The target was a DUF1963 domain-containing protein: MAKLGGQPYWLDEPFWPVSATFRRPMVFVGQFPLPGPPVRMGYLFIADDPNGRGLTMEPEEGDNALLVQPGGRVPGFVRGLPRATGPSLWRRGARRTDRVPVELRVTAAGPVGSGAGRVAVTAAGPVGADRFGWVGGRPRGWRSDFVELLDDSWRFFFQIDGAEGIDGDAYALNFGGGTGYAFLSRDEREGRFFWDCA

The starting binder was a nanobody, numbered sequentially rather than by an antibody scheme: EVQLLESGGGEVQPGGSLRLSCAASGFTFSDYAMSWYRQAPGKQREWVSTITDDGDISYAESVKGRFTISRDNAKNTLYLQMSSLRAEDTAVYYCAKKPEDYTDVSYESRSWGQGTLVTVKP

Predicted starting complex, target first:
Amino acid sequence: MAKLGGQPYWLDEPFWPVSATFRRPMVFVGQFPLPGPPVRMGYLFIADDPNGRGLTMEPEEGDNALLVQPGGRVPGFVRGLPRATGPSLWRRGARRTDRVPVELRVTAAGPVGSGAGRVAVTAAGPVGADRFGWVGGRPRGWRSDFVELLDDSWRFFFQIDGAEGIDGDAYALNFGGGTGYAFLSRDEREGRFFWDCA
Amino acid sequence: EVQLLESGGGEVQPGGSLRLSCAASGFTFSDYAMSWYRQAPGKQREWVSTITDDGDISYAESVKGRFTISRDNAKNTLYLQMSSLRAEDTAVYYCAKKPEDYTDVSYESRSWGQGTLVTVKP
Repeated sequence: MAKLGGQPYWLDEPFWPVSATFRRPMVFVGQFPLPGPPVRMGYLFIADDPNGRGLTMEPEEGDNALLVQPGGRVPGFVRGLPRATGPSLWRRGARRTDRVPVELRVTAAGPVGSGAGRVAVTAAGPVGADRFGWVGGRPRGWRSDFVELLDDSWRFFFQIDGAEGIDGDAYALNFGGGTGYAFLSRDEREGRFFWDCA
Repeated sequence: EVQLLESGGGEVQPGGSLRLSCAASGFTFSDYAMSWYRQAPGKQREWVSTITDDGDISYAESVKGRFTISRDNAKNTLYLQMSSLRAEDTAVYYCAKKPEDYTDVSYESRSWGQGTLVTVKP
């Protein structure tokens, strides 16, 4: 089941990544099924860096993670704990320091526009459904100099817009107003995630 | 040489209980996290439960509230107490030892037992 927030439905032993820069558990963003007959799940985590202080966008610096289960490989630059639960996607509450956990169902909303093989994904929440990104096709809006993920060693999985959290307030899924991009290795056992700001 | 030997499987009626054991040898049992996995016919192997060396316990959602993992470090034995068994719990159950490097989560790095069959009769 594809979703944003809540807690992961672990298909194998729990592994909760810890940010290398901040030395704290990462925030669980969501889980997304991989295509194919064996049931497999991708789990996306990002650093808890709401002030944007860190260099947490890079795919191989241990400050974000895309894990695959079952049978996935965790790269050596990602460290974690054997914990099934932890910090998850949140919005700001009534106080500026309040974090209110959110959990949203994600659905594919059908093909859109010029992206052959792309399917829009939407999240249903308290204020209705919003388009949240894309699954399939090619990454759109890529502006990073980190072009290694665009070569044949990696397969684009999905992208996720960070311009707006569920309420329009900056919070865990902010990306500085930018976009996050998820990739799988050719054997689909290893993930990478990168985000850029606007 | 690491050896893991599961026992306690058998045939039960729905709603019944079983206790699985895994006798371990060839390593310092108390230093390692231990897990149960299961594999139903024609399906992929599925994680069931883990108990760490310092006592943290986690369960797959499908077994929470029905299964209890425990360990006896004096006897080098891992246990799985199963209750409220259902037809979907029918599988071969495997004991697994995690590797020394906790960050290595690959299947190839684990040590596995031979398994014990649990059959829940419809």

All structures and effects described here are a structural model's predictions, plausible but untested by experiment.

The first candidate combined T52Y and D56W in CDR2 with R110N in CDR3. In the starting binder, Thr52 lay against target Pro82, while Asp56 and Arg110 formed salt bridges with target Arg83 and Glu13, respectively. Predicted binding was weaker, and the complex could not be modelled reliably. Removing both charged partners was a plausible cause, though the added bulk may also have mattered.

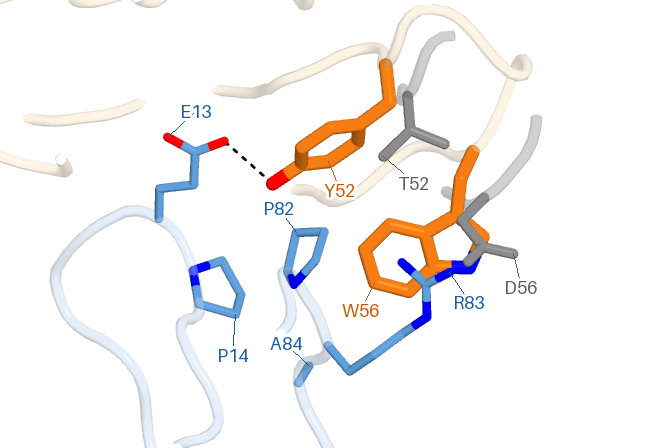
T52Y and D56W near target Pro82 and Arg83, with old side chains in gray, new ones in orange and target residues in blue. Each close-up shows one of several predicted models, with close polar atoms joined by dashes; the discussion ignores those that don't recur across predictions.

The starting design remained the parent for T52D, K98R and Y107S. Binder Thr52 had touched target Pro82, and in CDR3, Lys98 had paired with target Glu13 while Tyr107 packed against and hydrogen-bonded to target Asp12. This combination weakened predicted binding and left the pose uncertain. Aspartate may have suited the proline ring poorly, or serine may have fallen short of Asp12.

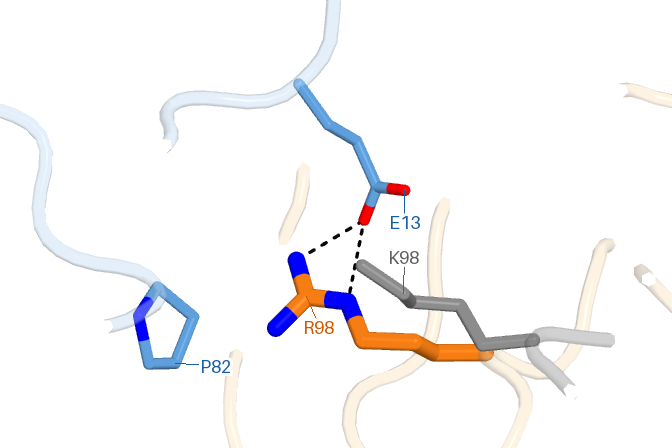
K98R with target Glu13 and Pro82.

Next came T52Y, D56E and S106H. The first two positions had contacted target Pro82 and Arg83, whereas Ser106 in CDR3 only grazed target Gly72. The candidate was predicted to bind more weakly, with no dependable pose. Glutamate preserved the negative charge, so side-chain size seemed a likelier problem than charge.

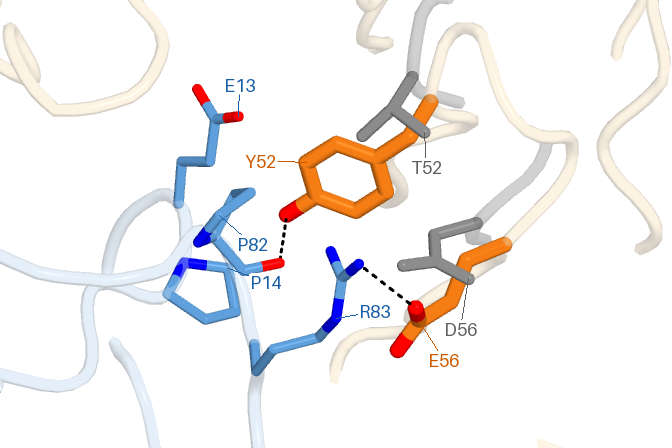
T52Y and D56E beside target Pro82 and Arg83.

Y102H and S106L both altered CDR3, where Tyr102 had rested on target Leu81 and Pro82 and Ser106 had brushed target Gly72. Predicted binding came out weaker than the parent's. The new contacts could not be established, but the smaller, more polar histidine may have covered that nonpolar patch less well.

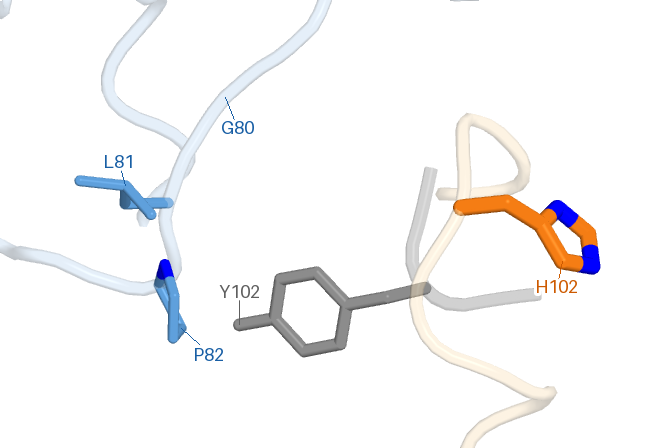
Y102H laid onto the parent's pose, with target Gly80, Leu81 and Pro82.

R110H alone replaced the binder arginine that formed a salt bridge with target Glu13. It weakened predicted binding, and no convincing pose emerged. Histidine is shorter than arginine and mostly uncharged at neutral pH, so it probably could not maintain the ion pair.

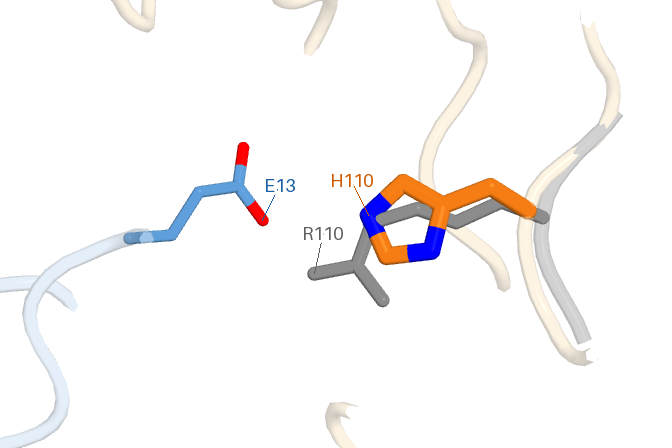
R110H laid onto the parent's pose, opposite target Glu13.

Another candidate carried S58E, K98R and Y107N. Ser58 in CDR2 had made only glancing contact with target Pro14 and Ala84, while binder Lys98 and Tyr107 had engaged target Glu13 and Asp12. The result was weaker predicted binding and an unresolved pose. An extra carboxylate near this acidic target loop may have been unfavorable, but its effect could not be separated from the others.

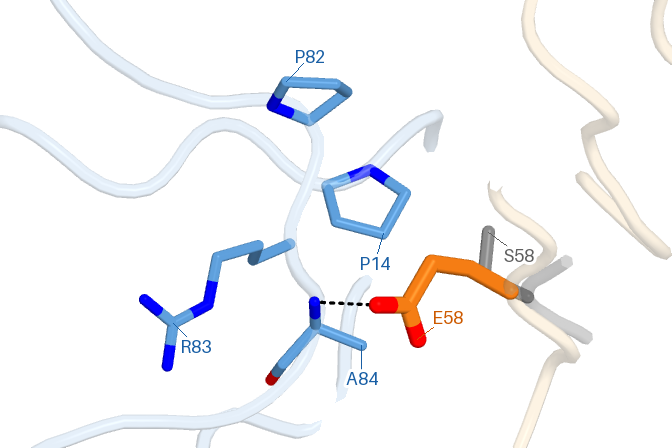
S58E among target Pro14, Pro82, Arg83 and Ala84.

S58W changed only that binder serine at the edge of target Pro14 and Ala84. Binding was predicted to be weaker, and the nanobody could not be placed with confidence. The simplest reading was that the space between the target loops was too small for an indole ring.

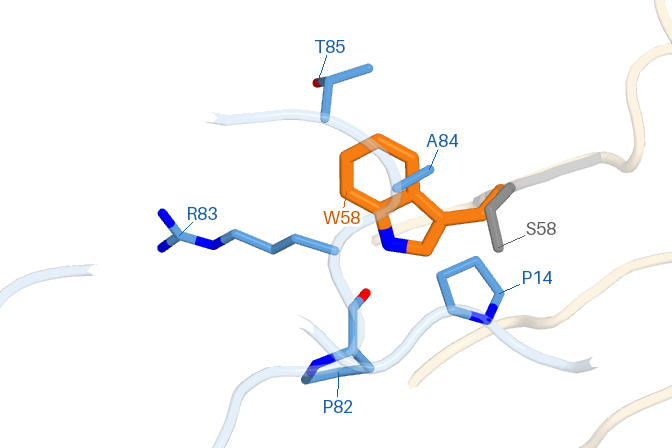
S58W with target Pro14 and the stretch from Pro82 to Thr85.

Y102K and V105T came together in CDR3. Binder Tyr102 had covered target Leu81 and Pro82, and binder Val105 had sat against target Phe15 and Val74. Predicted binding was stronger, and this candidate became the parent. Thr105, similar in shape to valine but bearing a hydroxyl, hydrogen-bonded to the backbone of target Gly72, whereas Lys102 scarcely reached target Phe15. Elsewhere, binder Ser58 settled onto target Pro14, although the Asp56 salt bridge to target Arg83 and some packing on target Asp12 and Glu13 were lost. The new hydrogen bond was an appealing explanation, but neither substitution was tested alone.

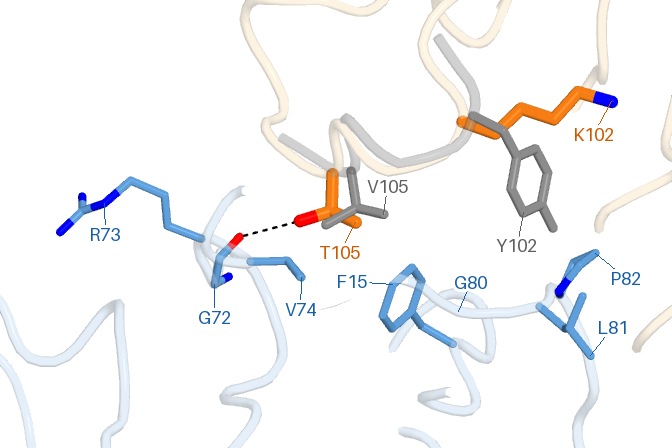
V105T and Y102K with target Phe15, Gly72, Val74, Leu81 and Pro82.

On this parent, K98R, T103I and T105D changed the lysine paired with target Glu13, the threonine resting on target Phe15 and the threonine bonded to target Gly72. Predicted binding was far weaker, with no trustworthy structure to inspect. If binder Thr105 had been donating its hydrogen bond to a backbone carbonyl, a charged aspartate could not have done the same. Isoleucine might also have crowded its site.

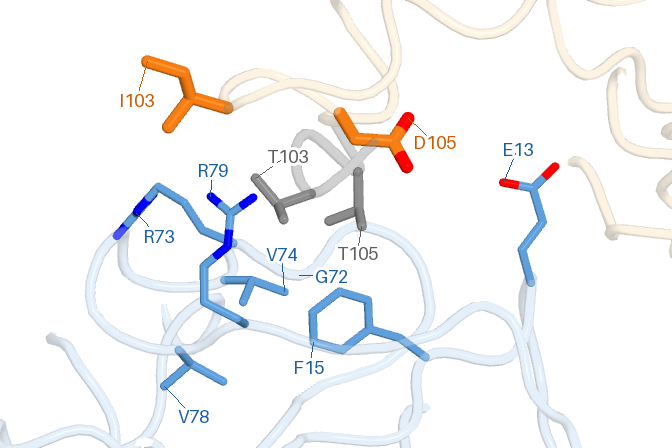
T103I and T105D laid onto the parent's pose, near target Phe15, Gly72 and Val74.

The following candidate combined S58A, K98R and K102Y. In the parent, Ser58 touched target Pro14, Lys98 paired with target Glu13, and Lys102 skimmed target Phe15. Together these strengthened predicted binding, and all three were carried forward. Ala58 kept the proline contact, Arg98 kept the salt bridge, and the restored Tyr102 lay on target Pro82. In the binder framework, Tyr37 gained packing and a hydrogen bond with target Glu13, and Trp47 reached target Trp10, while binder Gln44 and Thr50 lost hydrogen bonds. Returning an aromatic ring to Pro82 may have helped. Arg98 was evidently acceptable here, which cast suspicion on its companion substitutions in the earlier candidates.

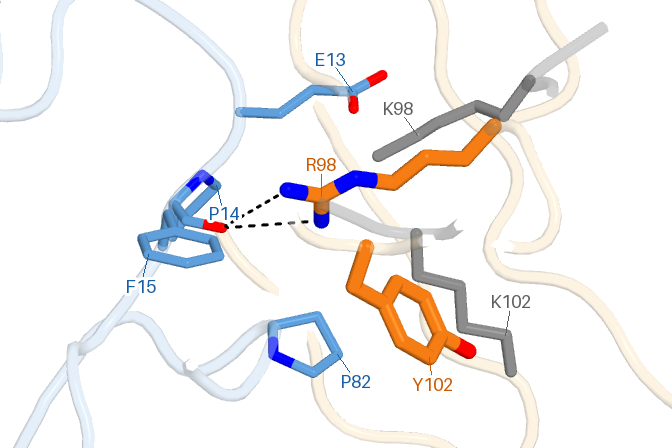
K98R and K102Y with target Glu13, Pro14, Phe15 and Pro82.

Y107R exchanged the CDR3 tyrosine that had leaned on target Asp12 and hydrogen-bonded to it. Stronger predicted binding made this the new parent. Arg107 formed a salt bridge with the same aspartate, and the other contacts held steady, so charge complementarity probably accounted for the gain in this background.

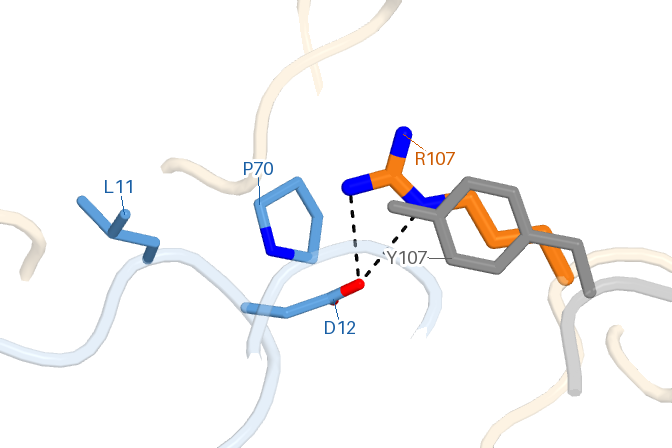
Y107R beside target Leu11, Asp12 and Pro70.

T52N then replaced the CDR2 threonine lying against target Pro82. Predicted binding was essentially unchanged, and the parent was retained. Asn52 kept the packing and added a hydrogen bond to the proline's backbone, while binder Tyr37 lost its packing on target Asp12. The new bond may only have repaid the cost of taking an amide out of water.

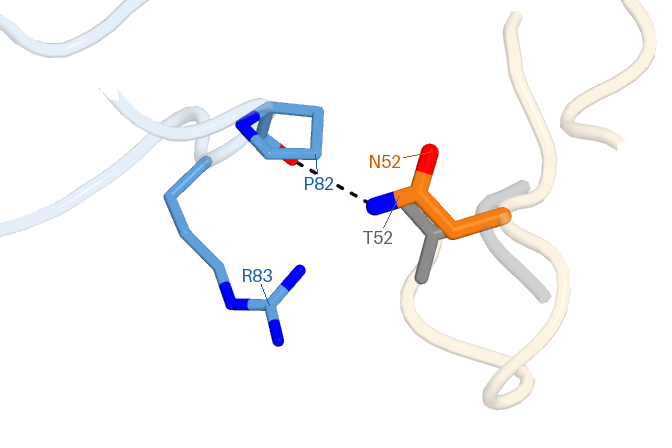
T52N next to target Pro82 and Arg83.

R98Q, T103W and R110Y were made together in CDR3. Both arginines had formed salt bridges with target Glu13, Arg98 had also bonded to the backbone of target Pro14, and Thr103 had nestled against target Phe15 and Val74. This candidate was predicted to bind far more weakly and gave no reliable pose. Depriving Glu13 of its positive partners was the likeliest cause, perhaps compounded by the bulky tryptophan.

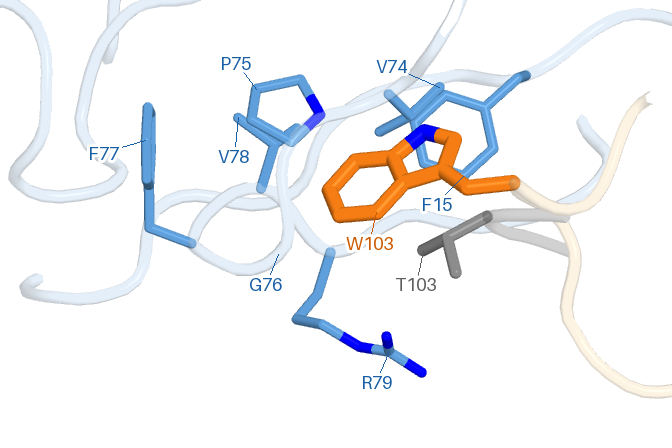
T103W laid onto the parent's pose, with target Phe15 and the loop from Val74 to Arg79.

D56Y and Y102G altered the binder aspartate resting against target Arg83 and the tyrosine spanning target Phe15 and Pro82. Predicted binding became far weaker. Tyr56 did pack against target Pro82 and Arg83 and bond to the backbone of target Ala84, but Gly102 hardly touched Phe15. Binder Ser35 and Tyr37 lost packing on the target's acidic loop, although binder Thr50 gained contact with target Glu13 and binder Glu108 paired with target Arg189. The additions apparently could not offset the missing ring at position 102 and the flexibility that glycine may have given CDR3.

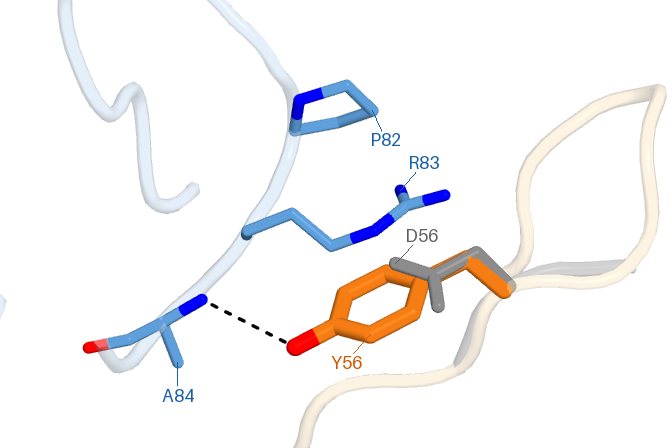
D56Y with target Pro82, Arg83 and Ala84, the parent laid onto the candidate's pose.

With A58D and Y102I, the binder exchanged an alanine that touched target Pro14 and the tyrosine on target Phe15 and Pro82. The pair gave far weaker predicted binding and an uncertain placement. Aspartate may have put a charge in a tight, nonpolar spot, and branched isoleucine may have been a poor stand-in for a flat ring.

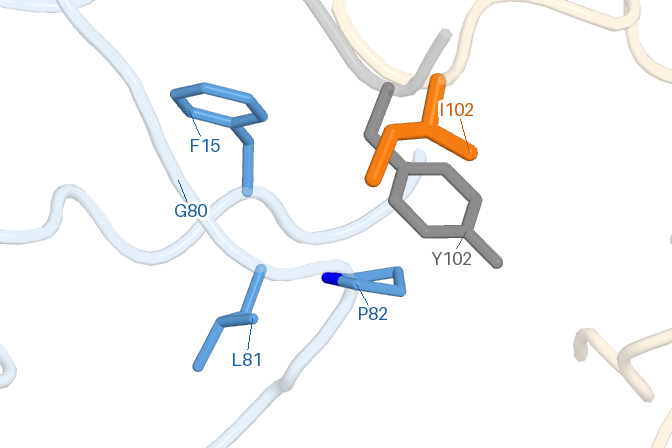
Y102I near target Phe15, Leu81 and Pro82.

T50H, T52I and R107Y followed. In CDR2, Thr50 had only brushed target Glu13 and Pro14 and Thr52 had lain on target Pro82, while Arg107 in CDR3 had paired with target Asp12. Binding was predicted to be stronger, so the candidate took over as parent. His50 packed against Glu13 and Pro14, Ile52 stayed on Pro82, and binder Asp56 regained its salt bridge to target Arg83. Tyr107 made little contact with Asp12, and binder Gln44 lost its packing on target Pro38. Since arginine had earlier outperformed tyrosine at position 107, fuller packing by the CDR2 pair probably supplied the gain.

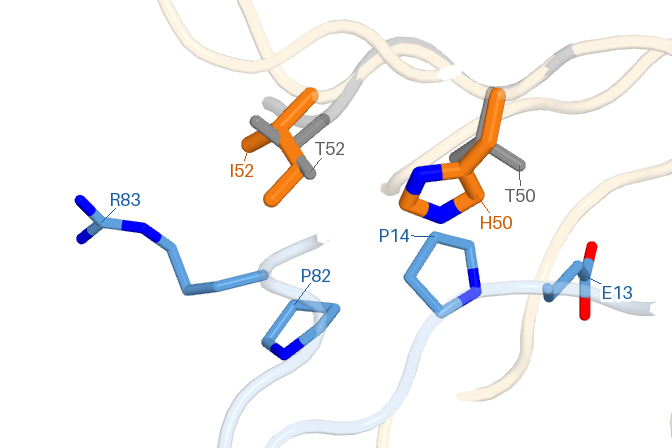
T50H and T52I with target Glu13, Pro14, Pro82 and Arg83.

S35N and Y102M changed the CDR1 serine that touched and hydrogen-bonded to target Glu13, along with the CDR3 tyrosine on target Phe15 and Pro82. Predicted binding was weaker. Asn35 kept the serine's interactions, Met102 touched target Phe15, Leu81 and Pro82, and binder His50 and Asp56 gained bonds to the target backbone. Only the packing of binder Tyr37 on target Asp12 was lost, so the contacts did not readily explain the result.

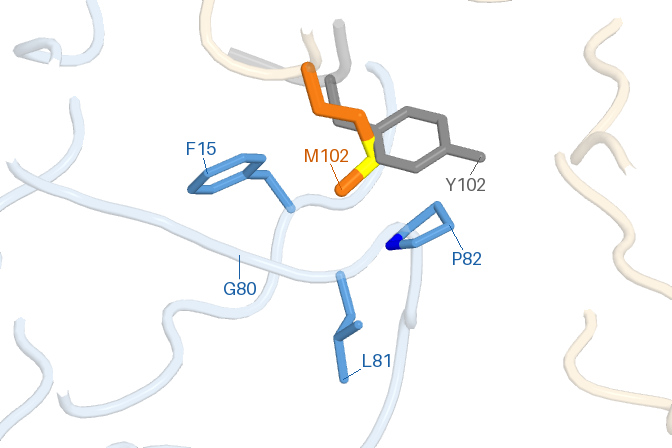
Y102M among target Phe15, Gly80, Leu81 and Pro82.

H50M, A58W and R110N replaced the binder histidine on target Glu13 and Pro14, the alanine just reaching target Pro14 and Ala84, and an arginine paired with Glu13. The candidate showed far weaker predicted binding, with no credible pose. Tryptophan at position 58 and loss of Arg110 had each been unfavorable alone, so crowding and a missing salt bridge probably combined. The methionine's contribution remained unknown.

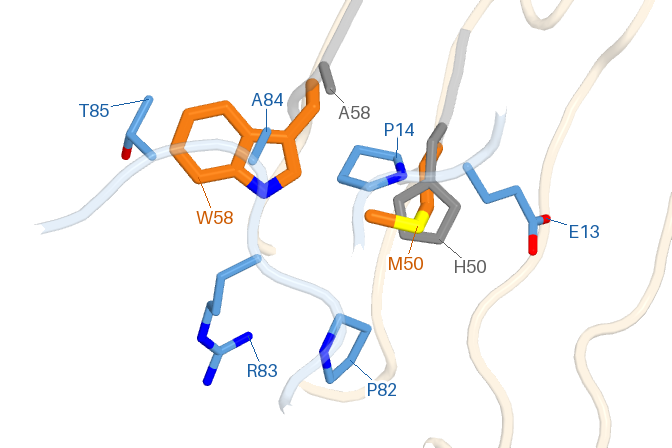
H50M and A58W near target Glu13, Pro14, Pro82 and Ala84.

The best design overall carried T50H, T52I, S58A, K98R and V105T relative to the start, with far stronger predicted binding and a confidently modelled interface: EVQLLESGGGEVQPGGSLRLSCAASGFTFSDYAMSWYRQAPGKQREWVSHIIDDGDIAYAESVKGRFTISRDNAKNTLYLQMSSLRAEDTAVYYCAKRPEDYTDTSYESRSWGQGTLVTVKP

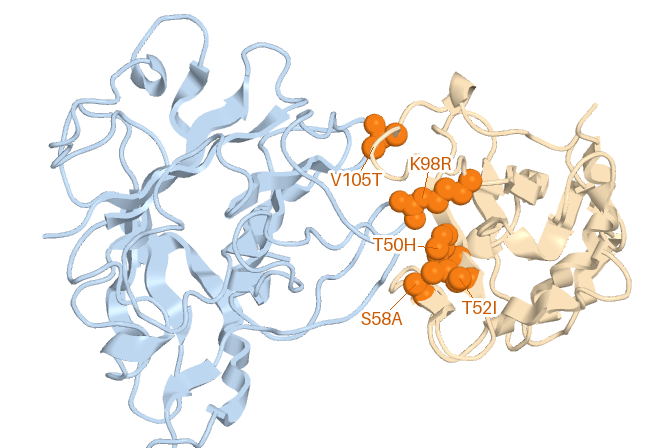
The whole final complex, with the target in pale blue, the binder in pale orange and side chains that differ from the start as orange spheres.

Taken together, the predictions favored a binder built around the target loop containing Asp12, Glu13 and Pro14. Long, positive side chains at binder positions 98 and 110 paired with Glu13, supported by a hydrogen bond from binder Ser35 and packing from binder His50. Framework Tyr37 and Trp47, which were never varied, lay along the same loop. Arginine at binder position 107 helped opposite Asp12 when tested alone, although the best design did without it.

Around that center, the favored binder had isoleucine at 52 on target Pro82, aspartate at 56 opposite target Arg83, and a small, neutral residue at 58 beside target Pro14. In CDR3 it had threonine at 103 against target Phe15 and Val74, and threonine at 105 bonded to the backbone of target Gly72. Tyrosine at 102 spanned target Phe15 and Pro82, though lysine was tolerated there in one improved candidate. The predictions argued most directly against removing binder Arg110 or putting tryptophan at 58. With less certainty, because the substitutions came in groups, they also disfavored acidic residues at 58 or 105, larger residues at 103, and glycine or isoleucine at 102.